Client: How does a nanobody grip a surface where exposed aromatic rings sit among acidic and polar groups that are costly to strip of water? My target is a Streptomyces DUF3558 domain-containing protein.

Target: MISEPELVGGDGDVPIPPFSHGPAPAVEPEPDGERRAARRPWLWALGGALVASALWAGGLYAYQAVGPDLGGYRTPDDLCDEAELAALSTAFGKRDGASQEMHEVHEALDQVQCSVTFASGEQSFGADLSYALHKKTDPGPEFEPAETAPSWDDWEWEPVAGVGERAFYAQDDEGFAGLKVLDGQAVLTLFVSIHTEYDPETGEEPPEPDASAMSGAKDLMVEDMKTLMAGLRH

Starting nanobody: QLQLVESGGGLVQAGGSLRLSCTASGSTLKSGWFRQGPGKEREFVASIYWPNGTTYYVDSVKGRFTISRDNAKNTLYLQMNSLKSEDTAVYYCAAKDIFSISDEIHWGKGTRVTVSS

Structure prediction before any mutation:
């Protein structure tokens, strides 16, 4: 029973002459419909292509503009202005001088350095501070203590909790201590050393430093590193 | 990249002297000399910590070899006196880049020292 396959009007199975129009009056047949249909198919395809291209181009542009999250880290004009090193000063004496050794600002990487000297009685102490801000790549996969040659460095780098994402500390018997910190896109290093004078004219080895003066340096270095990191973030 | 260029190797008679030089392309934290004798593993000879000039020597060269630096030229020296046949080796300059995020050691290509009797 096919009682009345209603044509036209909605169902795609039925060919349309939709709406054949019986009246002799100029009931608007769909002559404009044919012209509209012929114009509409390619006009709608063109409009769709333009919109899709604009969305794709806008998405690509926005993707290219996004850099990694820097965690609020900024590059100072002079790292020495951020490096109070107040905790180290309690053990090593007043800051006697500071010199910015490097300030390199590039699209992918900023690098700044500060060397600090502490005034002390019998021994002079120094701190060498480095700050690197990676603006394009993640430094995390490469942030590891490297292999050391025998008798060159006998440092055993130990993990340190509570400063940055990852941190390592090492100390030797010769009056050297190091702290390296990764915090997202920022890499910071702090080396503290006892200064000894080498005399190149005699070739004599300098006196052995009193490394007991480095006792407790780890906690002081961690405290000063935290203060520095907070200052480098707004 | 940190680059190291060695010079000053050569042939010398036992009891003689040589001076090796190594020029670095950038700042270093620690630099020094290693050597590899025929059929031997590379061994430490001497090092210097650049910030304060502290030096270290293997026992077999103490009193005979002197490591020194020239900060203005970024140049490391090894003065080798009273040379013995057992000092015959390829001598390598080594350094750590203070700016590296790793403690990677950079090596020169080496300079040969031959001590003849």
């Amino acid at each position: 029973m096919i009682s009345e396959p209603e044509l036209v009007g909605g169902d795609g199975d039925v060919p349309i002459p939709p709406f054949s129009h019986g009246p002799a009056p100029a009931v608007e047949p769909e002559p404009d419909g044919e012209r509209r249909a012929a114009r509409r198919p390619w006009l709608w395809a063109l409009g769709g292509a333009l919109v899709a291209s604009a969305l794709w181009a806008g998405g690509l542009y926005a993707y290219q503009a996004v850099g990694p999250d820097l965690g609020g880290y900024r590059t100072p004009d002079d790292l020495c202005d951020e490096a109070e090193l107040a905790a180290l000063s309690t053990a090593f004496g007043k800051r006697d001088g500071a010199s910015q050794e490097m300030h390199e600002v590039h699209e992918a990487l900023d690098q700044v350095q500060c060397s600090v000297t502490f005034a002390s009685g019998e021994q002079s102490f120094g701190a060498d501070l480095s700050y690197a801000l990676h603006k394009k790549t993640d430094p995390g996969p490469e942030f590891e203590p490297a292999e050391t040659a025998p008798s060159w460095d006998d440092w055993e780098w130990e993990p340190v909790a509570g400063v940055g994402e990852r941190a390592f500390y090492a100390q030797d018997d010769e009056g050297f201590a190091g702290l390296k910190v990764l915090d997202g896109q920022a890499v910071l290093t702090l080396f503290v050393s006892i200064h000894t004078e080498y005399d190149p004219e005699t070739g004599e080895e300098p006196p052995e430093p009193d490394a007991s003066a480095m006792s407790g340096a780890k906690d002081l270095m961690v405290e000063d590193m935290k203060t520095l990191m907070a200052g480098l973030r707004h | 990249q940190l680059q190291l260029v060695e010079s000053g190797g050569g042939l010398v008679q036992a009891g003689g002297s040589l001076r090796l030089s190594c020029t670095a392309s950038g700042s270093t934290l620690k630099s020094g000399w290693f050597r590899q004798g025929p059929g031997k593993e590379r061994e430490f000879v001497a090092s210097i910590y650049w910030p304060n000039g502290t030096t270290y020597y293997v026992d077999s060269v103490k009193g005979r070899f002197t490591i020194s630096r020239d900060n203005a030229k970024n140049t490391l020296y090894l003065q080798m006196n009273s040379l013995k046949s057992e000092d015959t080796a390829v001598y390598y300059c080594a350094a750590k880049d203070i700016f590296s995020i790793s403690d990677e050691i950079h090596w020169g290509k080496g300079t040969r020292v031959t001590v003849s009797s």

Consultant: It has to cover the rings while giving buried polar groups new partners, here mostly across strands and loops. All the structures and outcomes we discuss are computed, not measured. Numbering runs sequentially along each chain, without an antibody scheme, and changes are always in the binder.

Client: The start has no reliable pose, so its contacts are unknown. Claim: N52D leaves predicted binding about equal. True or false?

Consultant: False; it is predicted to bind worse. The amide becomes an acid, but no dependable contacts explain the loss.

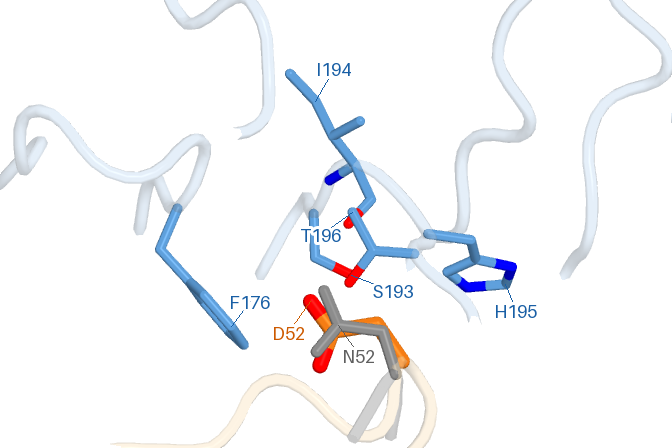
N52D, with the old side chain gray, the new one orange, and target S193 and H195 blue. Dashes in these pictures mark polar contacts in a single prediction; the text follows the consensus of the predictions, so the two can differ.

Client: Quick check on N52D+I101P: predicted gain, loss, or wash?

Consultant: Loss. The pose stays uncertain, and proline's share is unclear because N52D already hurts alone.

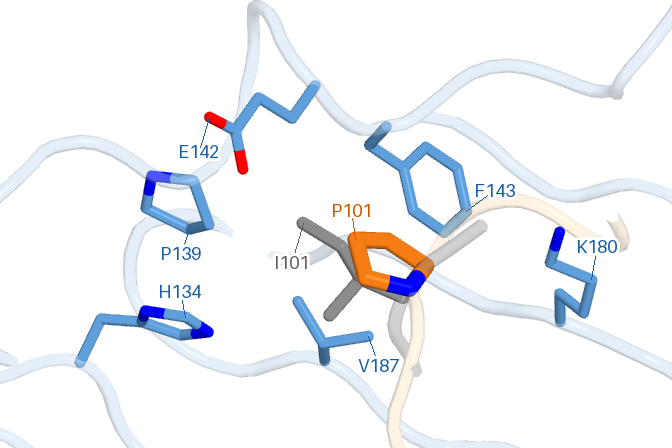
I101P with target H134, P139 and F143.

Client: If F99S were made, would predicted binding suffer?

Consultant: Yes. Giving up an aromatic surface may matter, though there is still no trustworthy pose.

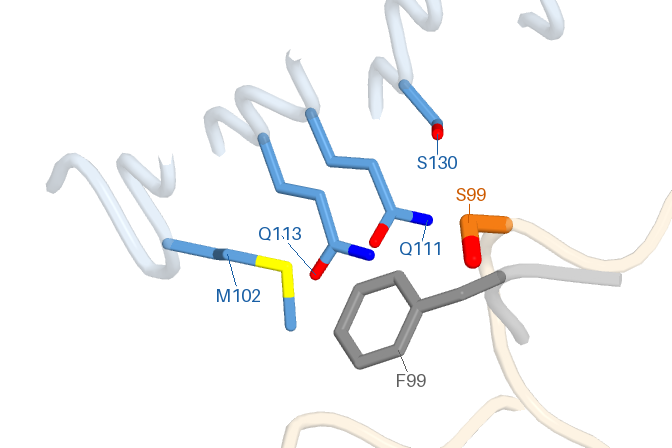
F99S with target M102, Q113 and S130.

Client: Would the charge reversal D103R be preferred over the start?

Consultant: No, the start is predicted to bind better. With neither placed reliably, the cause is unknown.

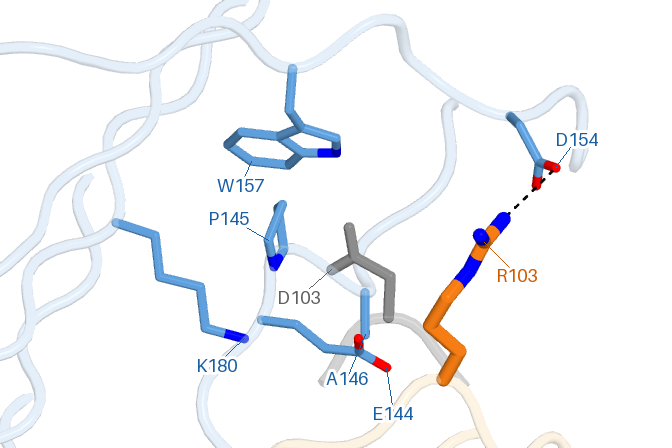
D103R with target E144, D154 and K180.

Client: If N52Y were the only difference, would predicted binding remain the same?

Consultant: Yes, roughly. The added ring does not settle the pose, and the start remains the best design so far.

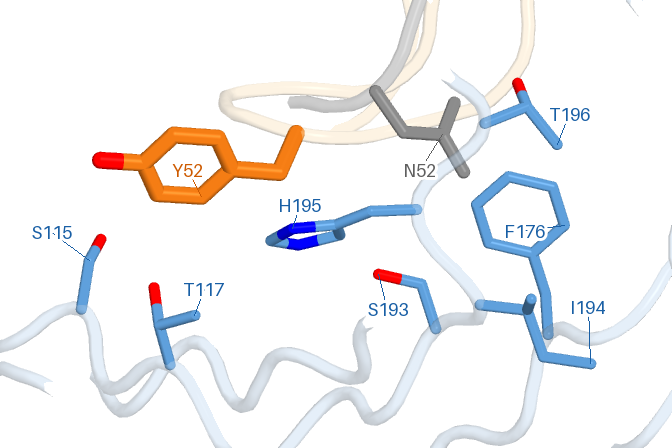
N52Y with target F176, S193 and H195.

Client: Claim: S102N and the start bind about equally in the predictions. True or false?

Consultant: False; S102N is predicted to bind far better and is carried forward. A pose emerges, yet binder N102 only grazes target E142, E144, A146 and K180, which hardly explains so large a gain. It may influence the shape of its own loop.

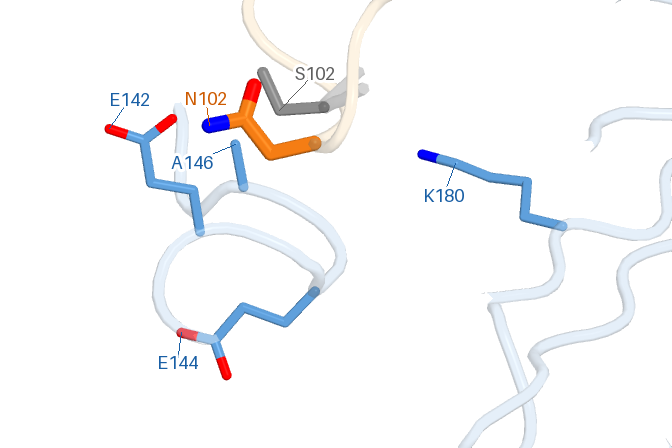
S102N with target E142, E144, A146 and K180.

Client: Binder P51 now rests against target D128. P51F: predicted gain, loss, or wash?

Consultant: A wash, so proline stays. Phenylalanine keeps that contact and reaches target F176 and F191, without evident benefit.

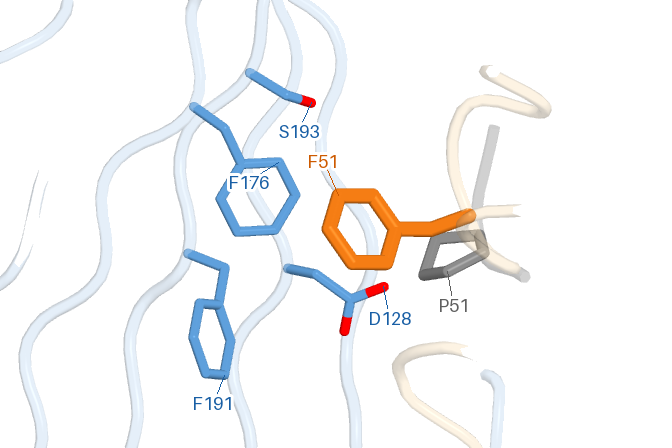
P51F with target D128, F176 and F191.

Client: Binder K96 lies against target W152 and forms a salt bridge with D153; binder I101 touches target H134, P139 and E142. Would predicted binding suffer with K96R+I101L?

Consultant: No, it holds steady, and the pair is not kept. Arginine retains the salt bridge but leaves target W152. Leucine trades target H134 for F143 and V187, adding a backbone hydrogen bond with E144. Binder Y56 also loses target E174, so gains and losses may cancel.

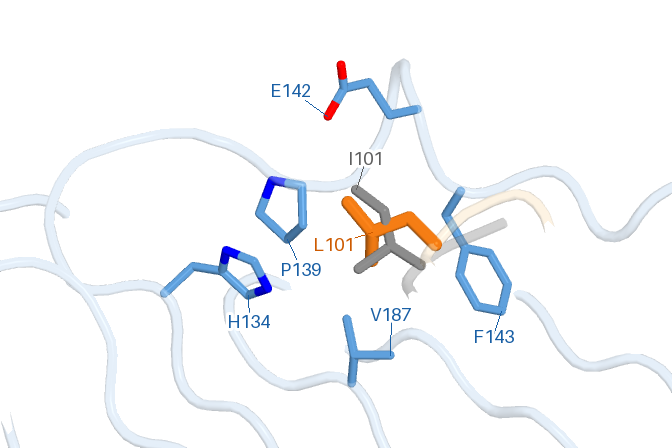
I101L with target H134, F143 and V187.

Client: Binder Y56 touches target E174, and binder F99 covers target M102, Q111, V112 and S130. Would Y56T+F99Q be preferred?

Consultant: No, the best design so far is predicted to bind better. Threonine finds no lasting partner. Glutamine hydrogen-bonds to target S130 and touches M102, Q111 and Q113, but binder F44 and S47 leave target W152. Lost aromatic packing is a plausible cause, though neither change is isolated.

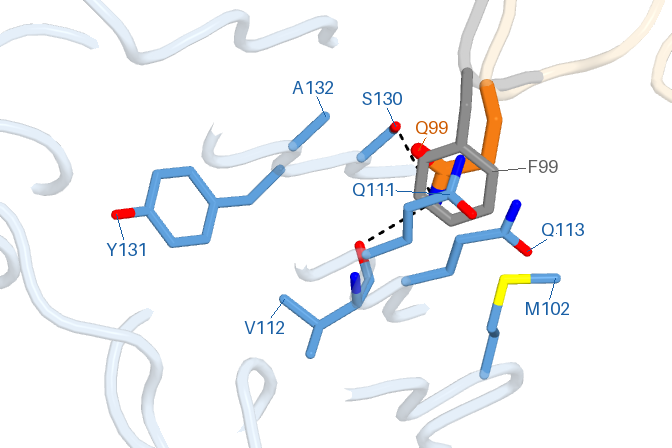
F99Q with target M102, Q111, Q113 and S130.

Client: Binder N52 hydrogen-bonds to target S193 and leans on H195. With only N52P, would predicted binding remain the same?

Consultant: No, it decreases. Proline still meets target H195 but cannot supply that hydrogen bond, which probably matters. Binder F44 and S47 lose target W152, although binder T54 gains a bond to target I194's backbone.

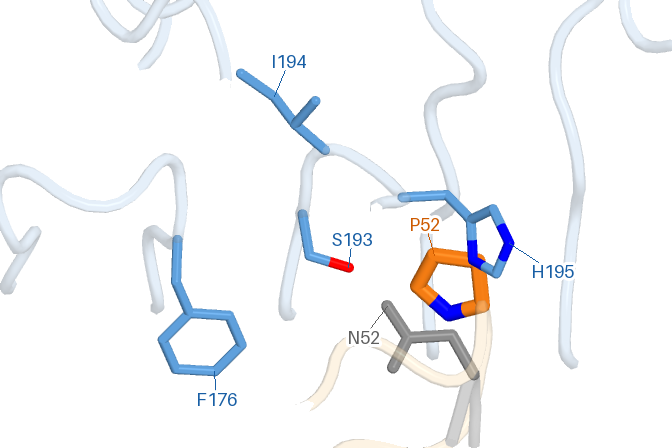
N52P with target S193, I194 and H195.

Client: Claim: N52H, replacing that same asparagine, leaves predicted binding about equal. True or false?

Consultant: False; it is predicted to weaken. Histidine touches target G126 and hydrogen-bonds to D128 and, through backbone, H195, but loses S193. The pose shifts and binder K96 loses its salt bridge, suggesting that the ring fits only by disturbing other contacts.

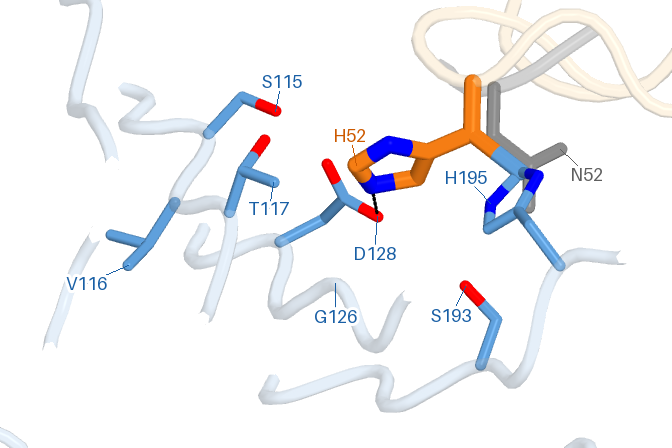
N52H with target G126, D128, S193 and H195.

Client: Binder T54 just brushes target I194. T54N: predicted gain, loss, or wash?

Consultant: Gain, and it joins S102N. Asparagine lies against target H195 and hydrogen-bonds to the backbones of I194 and T196, plus the T196 side chain. Its longer amide, both donor and acceptor, probably reaches groups that threonine serves poorly.

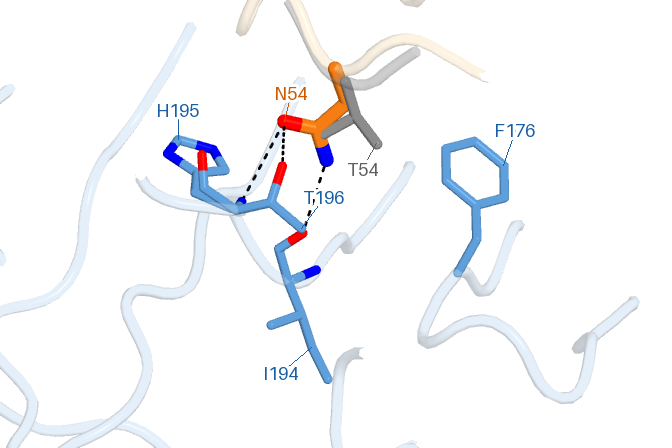
T54N with target I194, H195 and T196.

Client: Binder K30 touches target W152 and pairs with D153; binder I101 meets target H134, P139, E142 and F143. Would predicted binding suffer with K30V+I101L?

Consultant: No, it improves, and both are kept. Valine settles on target P150, which binder S47, Y49 and Y56 now also engage. Leucine adds target V187 and a backbone hydrogen bond with E144. Closer fit may outweigh the losses, including the salt bridges from binder K30 and K96 to target D153. Neither change can take the credit alone.

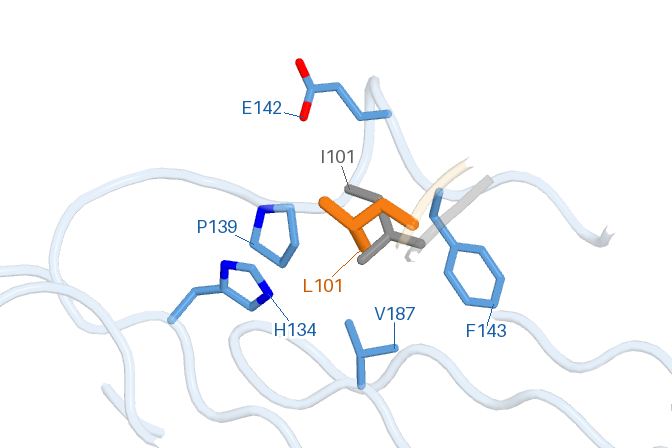
I101L with target P139, F143 and V187.

Client: Binder P51 still sits on target D128. Would P51F be preferred in this setting?

Consultant: No, the best design so far is predicted to bind far better. The ring now meets target E101 and D128, while binder Y56, T66 and I98 lose target P150, Y198 and A146, respectively. Perhaps this interface no longer accommodates bulk it once tolerated.

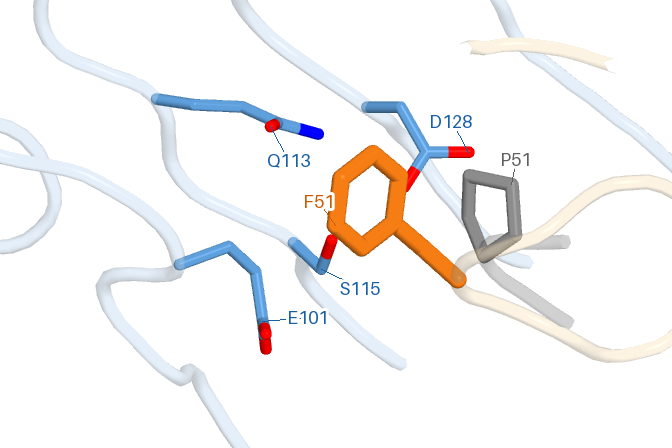
P51F with target E101 and D128.

Client: Binder N52 now hydrogen-bonds to both target S193 and H195. With N52P alone, would predicted binding remain the same?

Consultant: No, it falls sharply. Proline touches target H195 but forfeits both bonds, and binder S47 and Y56 leave target P150. New packing elsewhere apparently cannot compensate.

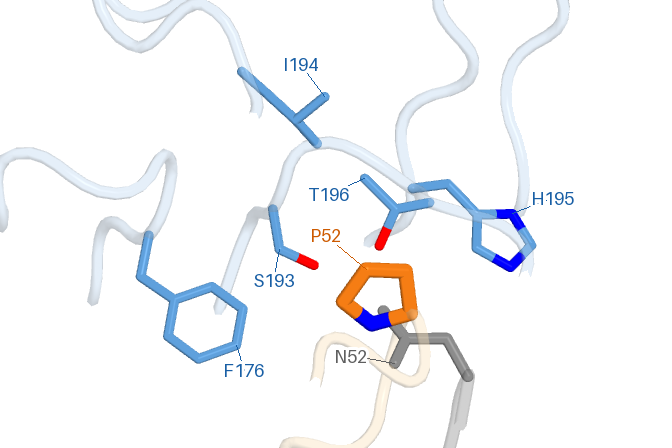
N52P with target F176, S193 and H195.

Client: Claim: N52S, swapping that amide for a hydroxyl, leaves predicted binding about equal. True or false?

Consultant: False; it is predicted to bind worse, so asparagine stays. Serine also touches target H195 without either bond, probably because it is too short to bridge the two partners.

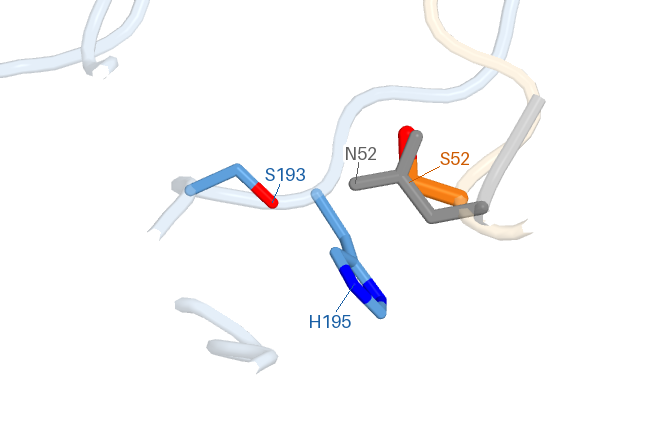
N52S with target S193 and H195.

Client: Which design comes out best overall?

Consultant: K30V+T54N+I101L+S102N, predicted to bind far better than the start, with moderate confidence in its interface.

Final sequence: QLQLVESGGGLVQAGGSLRLSCTASGSTLVSGWFRQGPGKEREFVASIYWPNGNTYYVDSVKGRFTISRDNAKNTLYLQMNSLKSEDTAVYYCAAKDIFSLNDEIHWGKGTRVTVSS

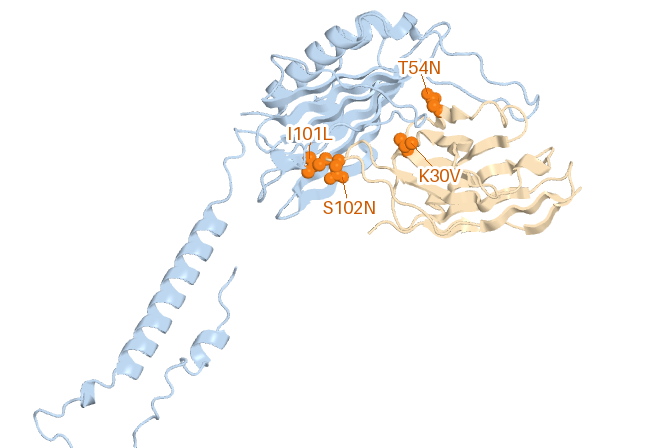
The final complex, with the target pale blue, the binder pale orange, and side chains that differ from the start as orange spheres.

Client: What does this target want from a binder?

Consultant: The predictions favor asparagines at binder positions 52 and 54, hydrogen-bonding along target S193 to T196. They strongly favor asparagine over serine at binder 102, for reasons the contacts leave open.

They also favor broad nonpolar contact. Binder F99 spreads over the target strands around S130, T189 and F191, with binder I98 on target F176. Binder F34, F44, K96 and I105 surround target W152, and binder Y49 and Y56 cover target P150, though most of these are not tested singly. Binder V30 and L101 are favored as a pair, meeting target P150 and the patch around F143 and V187, respectively.

The predictions discourage proline, histidine, serine or aspartate at binder 52, phenylalanine at 51 in the final setting, and probably polar replacements for F99. D103R is disfavored too, though only without a reliable pose. Despite the target's acidic residues, the favored changes add no positive charge: they supply well-placed amides and aliphatic packing.